A catalytic cysteine sits at the heart of this site on a thioredoxin-dependent peroxiredoxin from Alphaproteobacteria, an enzyme that reduces peroxides. The starting binder was a 70-residue minibinder with two helices facing the site. All structures and binding effects described here were computed rather than measured, so however reasonable they look, they remain predictions.

Target sequence: MPETGEIAPDFTLPRDDGPPLTLSDQRGQRVVLFFYPRDATAGCTAQARGFSERLDAFTALGTQVWGISRDSLASHARFREKHALRVPLLSDAQEPAENGVCALYGVWREKKLYGRVHMGILRSTFLIGADGRIAASWTGVRVPGHVDAVYDAIADTR

Starting binder: QFTIRDFLRLFIEEFADQLRDFAERLRAAAKDGGPKGLVEELRSFAEEFRRWFPDQLDEFREEFLGDDDQ

The two are predicted to dock like this:
């Protein structure tokens, strides 16, 4: 998992509502990357809506917000339309999971559910500074209050 | 604030939408697809649910129940 102060690993991923996005093209602006387990679960819906509702406030601080999961672009498009989401949704489904961006960021993790083990995305957020370095990270995120915590971390560094 | 009531409402709304969409797809398959189309639609819904529901359940556990194994 990348650490605070390190150059964030670069990537290019397709998005549901435009051309692909490349992280290294965004120098001069902050980028919030939020990795989430699955489109249309209650928590992922609340998180994505929360970032969408606060998007103008993030933009005012020179900050973009991108969602990343292993769902298909078709799934992302339905998720966006259903909930009027305003953040780009990036699909990490192009390569096997172990070779994808979720794995590169160390958030493709083993999870245990009722004695069974499965692989999934550990809900995590990375704040990438305008210089491309990781300024902050949150791992094992619980949804209540998270969007505000990320916003406050950016606002406090002004 | 995102409460357990908010969580359940979003879950119920999403599941109801999945069932509504499934019923619409079944009706179309019954009209145009015959028995093979019906089986394919049942199988597709089961696969979609099998992918979606464990993440939903895991999320509920993480948000509202303790997790000693994470």

The cysteine, target C44, lies near the start of a helix that follows the loop P37 to T41. Each variant carried binder substitutions made on the current lead, the best design up to that point, and was compared with it.

## Variant 1

L10K in helix 1, with E62Q and E63Q in helix 2, sharply reduced predicted binding. L10 had packed against target A42 and T45, and E62 had grazed target K111 and R142. E63 had rested on target R142 and V143, hydrogen bonding to the V143 backbone. No reliable bound arrangement emerged, so the effects of the added lysine and the lost acids could not be separated.

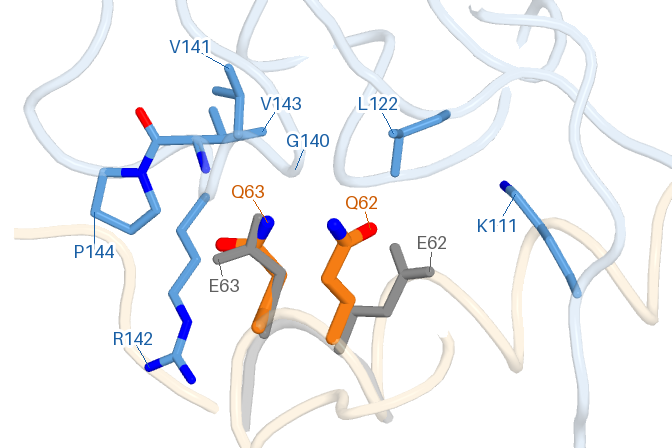
E62Q and E63Q near target K111, R142, V143 and P144, with old side chains gray, new ones orange and target residues blue. Dashes in these pictures mark polar contacts in a single prediction; the description keeps to bonds found in a majority of the models.

## Variant 2

Computed binding went down steeply with Q56M, L57V and E59N, all in helix 2. Q56 had hydrogen bonded to the target's A42 backbone, and L57 had packed on target L113 and Y114. E59 had formed a salt bridge with target R123 and hydrogen bonds to T41 and the backbone of A42, G43 and C44. Backbone NH groups at the start of a helix welcome a negative charge, which a shorter, neutral asparagine cannot offer. That was a plausible cause, but the variant could not be placed confidently on the target.

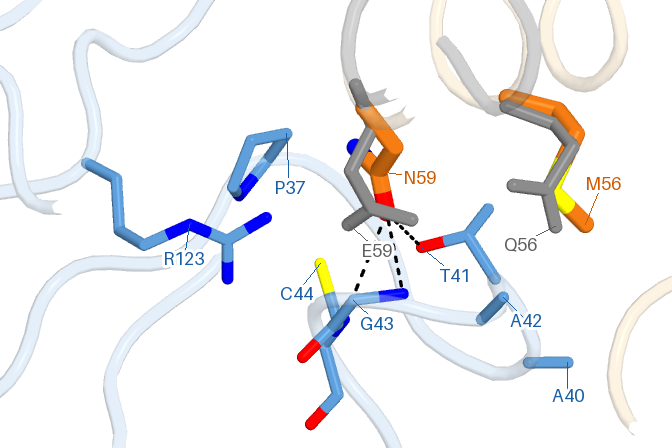
Q56M and E59N beside target T41, A42, G43, C44 and R123.

## Variant 3

The pair L10K and D58Q was predicted to be damaging. K10 still touched target A42 but no longer packed on T45, while position 58 in helix 2 stayed at the fringe, near target K111. Binder E14 gained hydrogen bonds to target T45 and H83, but R51 lost its backbone bond to target R38. A lysine gained and an acid lost may both have been unwelcome on a surface rich in basic residues.

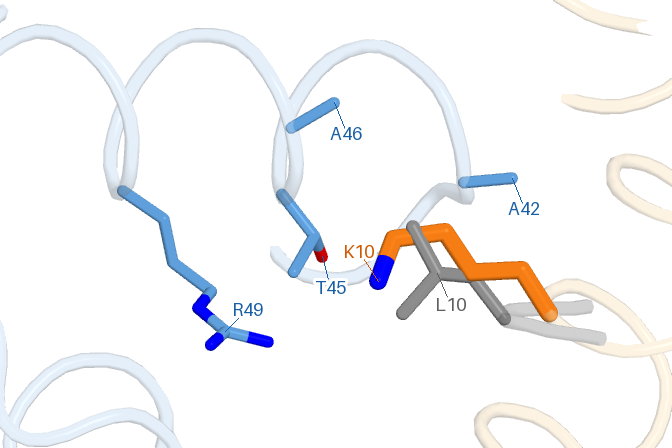
L10K next to target A42, T45, A46 and R49.

## Variant 4

With E59I and E63M, predicted binding was greatly reduced. These helix 2 glutamates had hydrogen bonded to the target backbone, E59 around C44 and E63 at V143. Hydrophobic side chains cannot replace such bonds or pair with target R123, which may explain why no convincing complex was found.

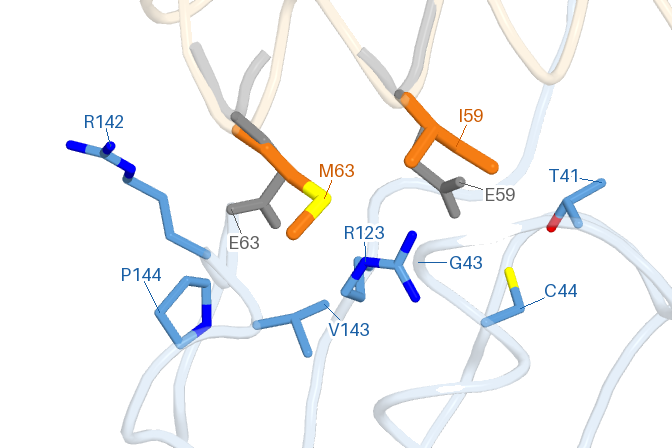
E59I and E63M with target T41, C44, R123, R142 and V143.

## Variant 5

E14D and E59N together sent computed binding far down. E14, in helix 1, had packed on target A40 and formed a salt bridge with K82, and aspartate kept its charge with less reach. The binder's position again became uncertain. The recurrence of E59N cast suspicion on it without isolating it.

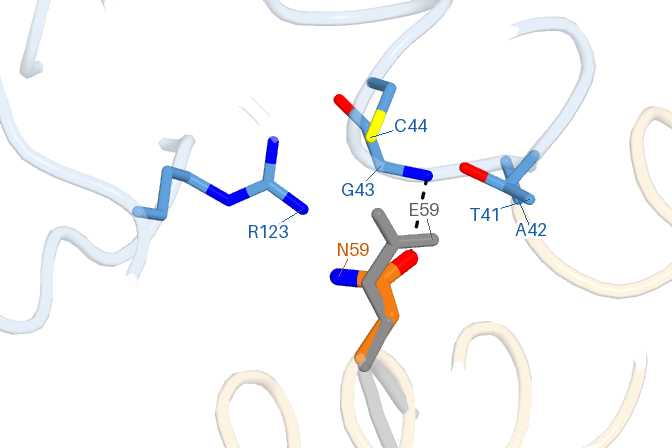
E59N facing target T41, A42, G43, C44 and R123.

## Variant 6

Predicted binding was reduced by L10V and R51K. V10 kept the packing on target A42 and T45, and K51, in helix 2, kept the backbone hydrogen bond to target R38. The contacts did not explain the decline, though valine is generally less comfortable in a helix than leucine.

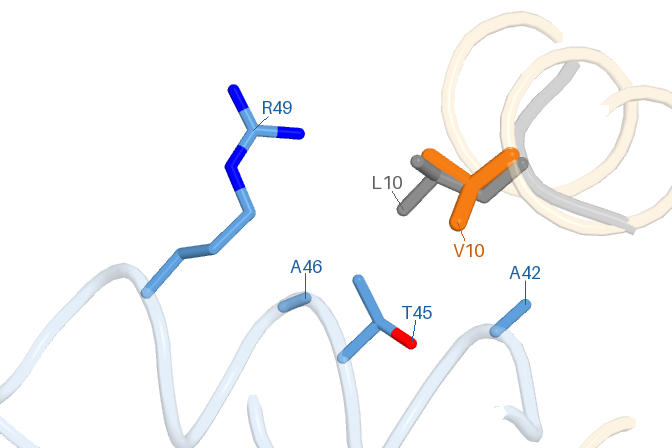
L10V against target A42, T45, A46 and R49.

## Variant 7

Combining F7V, D55E and Q56M brought computed binding down. In helix 1, the small V7 lost the hold that F7 had on target A42, and neighbouring L10 lost its packing too. In helix 2, E55 exchanged a salt bridge with target R38 for one with K111, while M56 gave up the hydrogen bond to the A42 backbone and only brushed T41. Both helices seemed to have loosened around target A42.

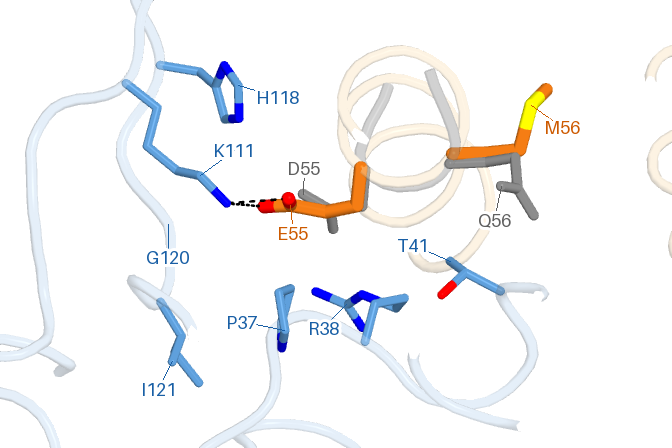
D55E and Q56M near target P37, R38, T41 and K111.

## Variant 8

F2H, F7S and D17E were predicted to be highly damaging. F2, in the N-terminal loop, had covered target G43, A46, V143 and P144, and F7 had covered A42. D17, in helix 1, had paired with target K82. No dependable binding position remained. Since glutamate preserved the charge at 17, stripping hydrophobic cover from this patch was the likelier cause.

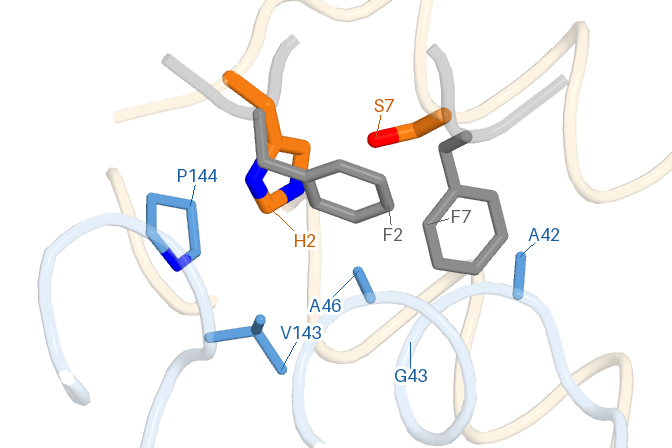
F2H and F7S, laid onto the earlier design's pose, by target A42, G43, A46, V143 and P144.

## Variant 9

A large fall in computed binding followed F7I and L57Y. I7 made only glancing contact with target A42 and A46, and Y57 kept target L113 but lost Y114. Binder F2 also came off target P144, and E63 stopped packing on R142 and V143. Both replacements were largely hydrophobic, so side-chain shape may have mattered here.

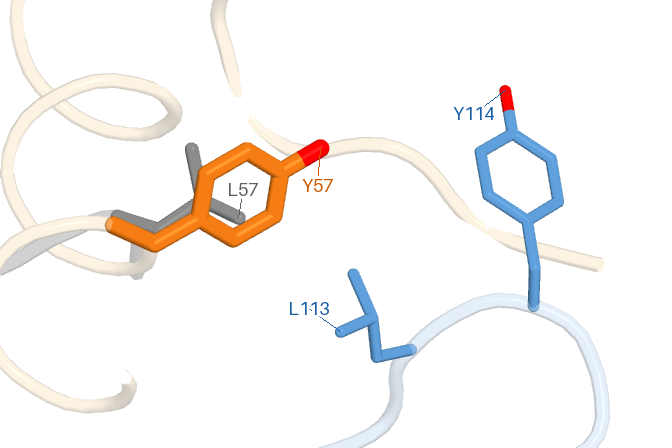
L57Y beside target L113 and Y114.

## Variant 10

L10F, P54V and E59D reduced predicted binding substantially. F10 spread onto target A40 and T41, and V54, in helix 2, packed on target H118. D59 retained the salt bridge with target R123 and the bonds to the A42 and G43 backbone, but no longer reached T41 or C44. Charge alone may not have sufficed at 59, although F2 and W52 also lost some packing on the target.

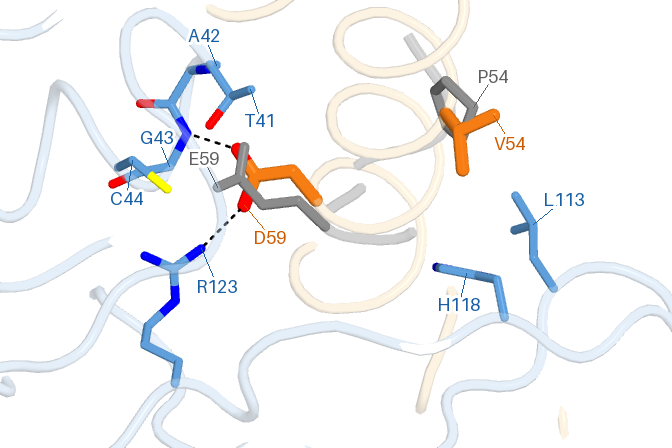
P54V and E59D with target T41, C44, H118 and R123.

## Variant 11

R51L, P54R and D69P improved predicted binding, and the variant became the current lead. L51 kept the hydrogen bond to target R38, which needed only its backbone. P54 had merely grazed target L113, whereas R54 packed on and hydrogen bonded to H118, despite lying near the like-charged R38. In the C-terminal loop, P69 packed on target G140, where D69 had made no lasting contact. These gains may have outweighed the loss of L57's packing on target Y114 and W52's on T41, but no single substitution could be credited.

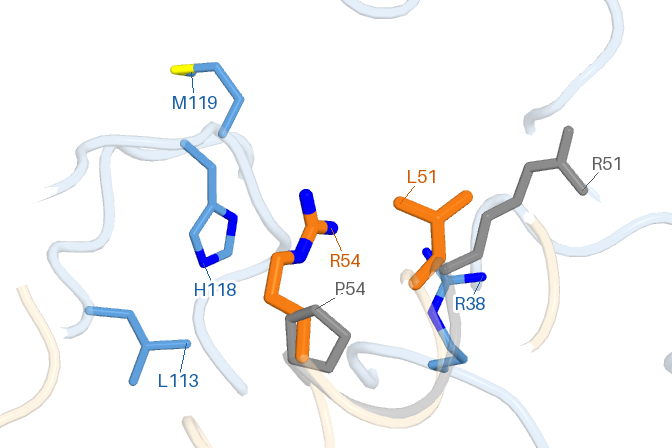
R51L and P54R near target R38, L113 and H118.

## Variant 12

Q1R and R9A were predicted to be tolerated, with no clear gain, and were not kept. R1, at the N-terminus, lost the packing that Q1 had on target P144, and F2 lost some of its own. A9 removed a helix 1 charge from beside target R49. Less repulsion may have offset less packing, or neither mattered much.

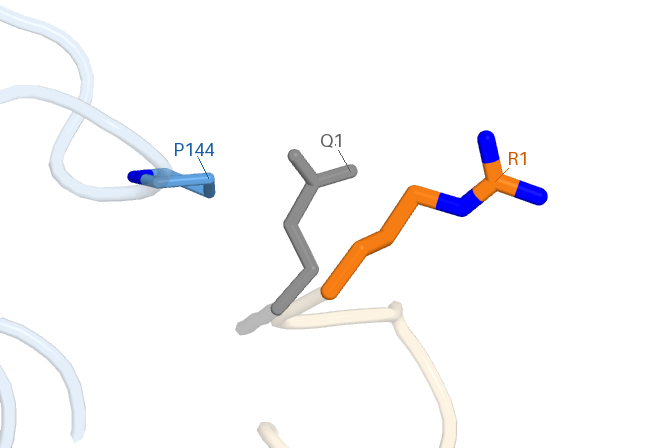
Q1R next to target P144.

## Variant 13

Computed binding went down with W52Y and R54M in helix 2. Y52 preserved the tryptophan's packing on target R38 and its hydrogen bond to the A40 backbone, and added packing on A40 and T41. M54 still lay against target H118 but could not hydrogen bond to it. That loss, or the broken salt bridge between binder E62 and target K111, may have contributed.

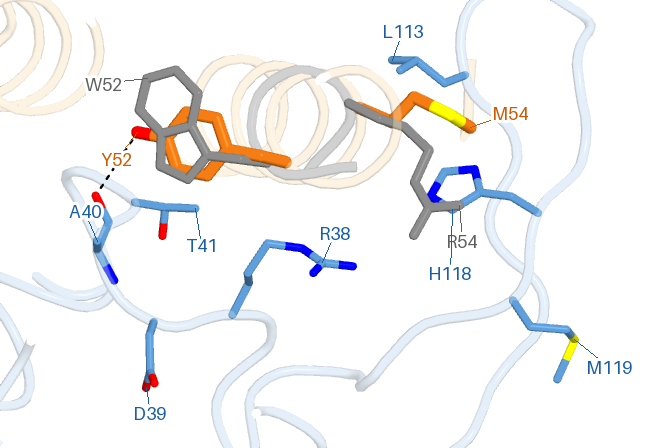
W52Y and R54M with target R38, A40, T41 and H118.

## Variant 14

The helix 2 trio L51V, D55F and E59H was predicted to be severely damaging. L51 had bonded to target R38 through its backbone, while D55 and E59 had formed salt bridges with target R38 and R123. Bulky rings in place of both acids probably left those arginines without partners, though no trustworthy model of the complex was obtained.

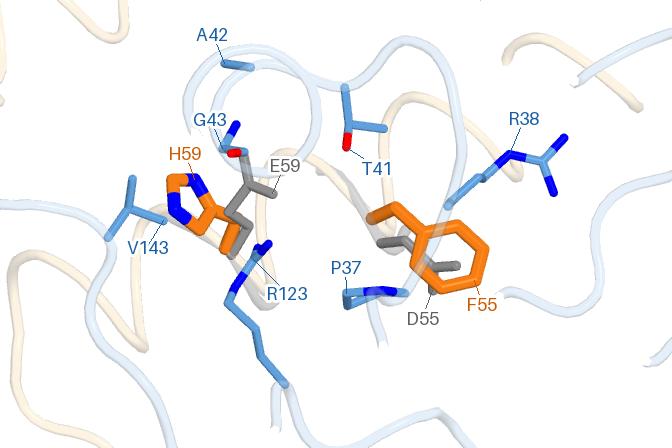
D55F and E59H among target R38, T41, G43 and R123.

## Variant 15

Predicted binding was essentially unchanged by D58S and G66W, and the current lead stayed. Positions 58 and 54 both lost their hydrogen bonds to target H118, while binder R61 gained one to the target's K112 backbone. W66, in the C-terminal loop, found no stable contact. Bonds to H118 therefore looked replaceable, weakening that explanation for variant 13.

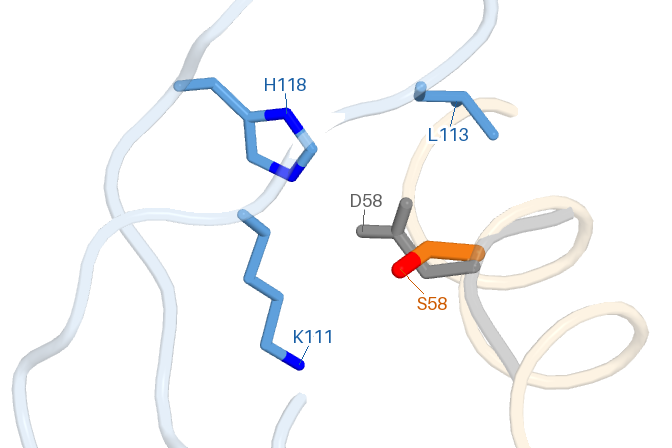
D58S near target K111, L113 and H118.

## Variant 16

E14N and R25D, both in helix 1, were predicted to be advantageous and were carried forward. N14 gave up the salt bridge with target K82 but hydrogen bonded to T45, H83 and the A40 backbone. D25 formed a salt bridge with target R78, where R25 had made no steady contact, and binder D21 now paired with K82. The helix thus presented a row of acids to a basic patch. Either substitution could have driven the gain, though E14 had bonded to T45 and H83 in variants 3, 9 and 12 without a net benefit.

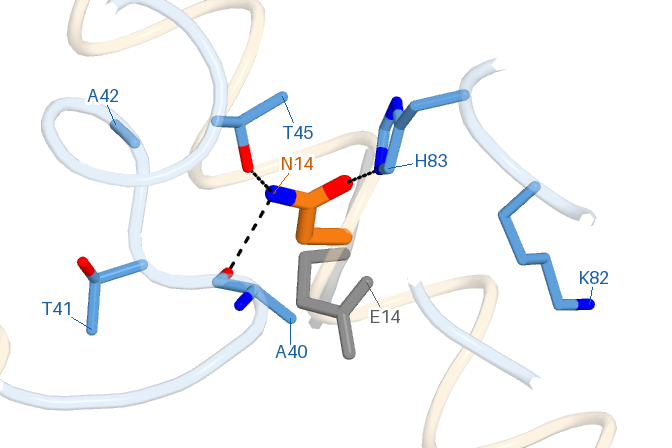
E14N with target A40, T45, K82 and H83.

## Variant 17

With L10M and N14D, computed binding went down markedly. M10 packed on target A42 and T45 as leucine had. D14 still touched target A40 but lost all the asparagine's hydrogen bonds, and E59 lost its bond to the target's C44 backbone. Aspartate has nearly the same shape as asparagine but lacks its hydrogen-bond donor, which made N14D the likelier cause.

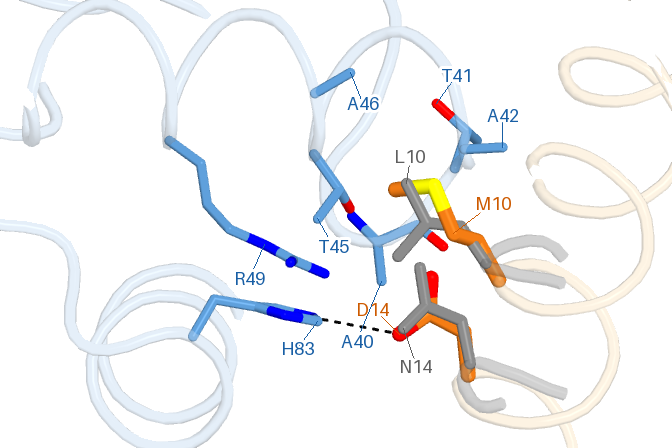
L10M and N14D beside target A40, A42, T45 and H83.

## Variant 18

L10S and D67N left predicted binding about where it was and were not adopted. S10 touched target A42 but not T45, and N67, in the C-terminal loop, lost a faint contact with target R142. A large hydrophobic residue at 10 was apparently not essential in this design, perhaps because N14 now held T45.

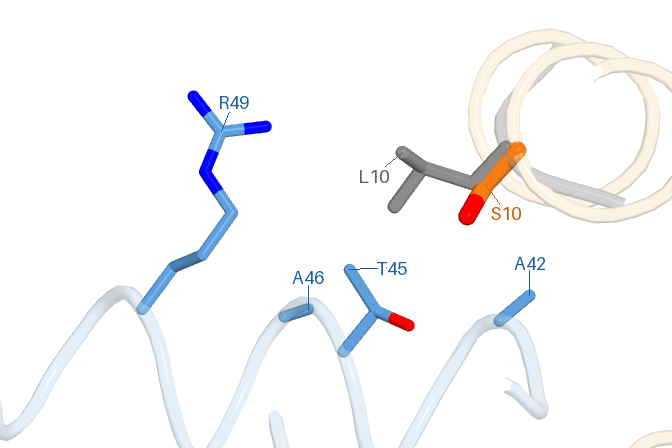
L10S by target A42, T45, A46 and R49.

## Variant 19

Computed binding went up with E62V and E63D in helix 2, making this variant the current lead. V62 kept the backbone hydrogen bond to target R142 and added packing on it, while binder D58 took over the salt bridge with target K111. D63 preserved the bond to the target's V143 backbone and extended its packing to P144. The shorter side chains may have let the helix settle closer to this loop, although their separate contributions were unknown.

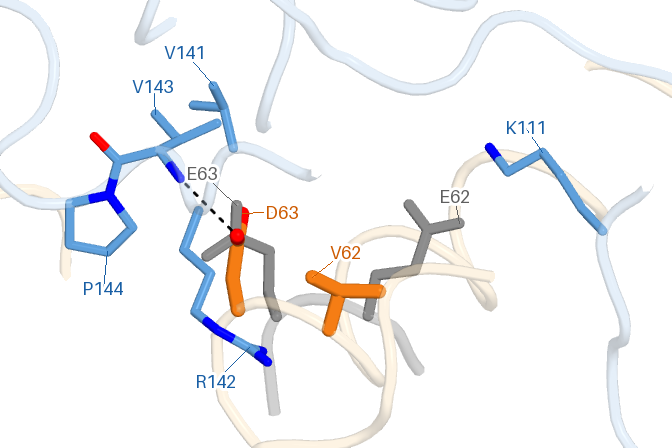
E62V and E63D against target K111, R142, V143 and P144.

## The resulting design

Variant 19 was the best design overall, carrying E14N, R25D, R51L, P54R, E62V, E63D and D69P. Its predicted binding was greatly improved over the start, and its interface was modelled with confidence.

Final binder: QFTIRDFLRLFIENFADQLRDFAEDLRAAAKDGGPKGLVEELRSFAEEFRLWFRDQLDEFRVDFLGDDPQ

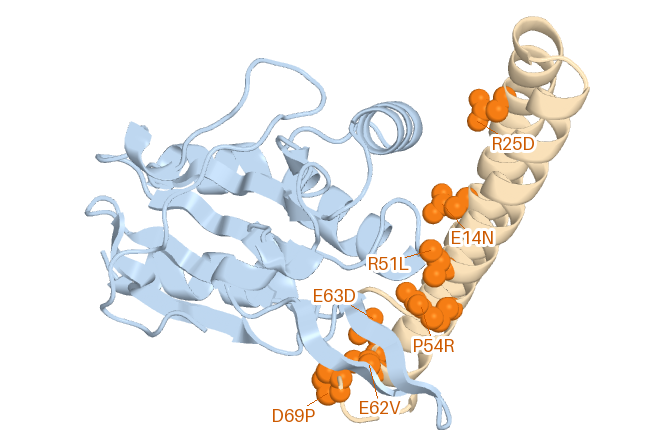
The final complex, with the target pale blue, the binder pale orange and side chains that differ from the start as orange spheres.

## What the target wants

The predictions favored a glutamate at binder position 59, long enough to reach target T41 and the backbone around C44 while pairing with R123. Every variant that replaced it, even with aspartate, fared far worse, though each carried other substitutions. Nearby, the best design retained W52 and Q56, which combined packing with hydrogen bonds to the target's A40 and A42 backbone.

Around this centre, the predictions favored acids facing the target's basic residues: D17 and D21 at K82, D25 at R78, D55 at R38 and D58 at K111, the last apparently replaceable. Position 14 did best with a neutral amide bonding to target A40, T45 and H83. The target's R142 to P144 loop was best met by a compact valine at 62 and an aspartate at 63. Phenylalanines at 2 and 7 covered the hydrophobic patch around target A42, while position 10 had some latitude. L51, R54 and P69 were favored as a group.

The computed results argued against shortening or neutralizing E59, replacing either phenylalanine with a smaller or more polar residue, and putting aspartate at 14. Because substitutions always came in groups, these preferences were inferred from patterns, and whether any design really binds remains unknown.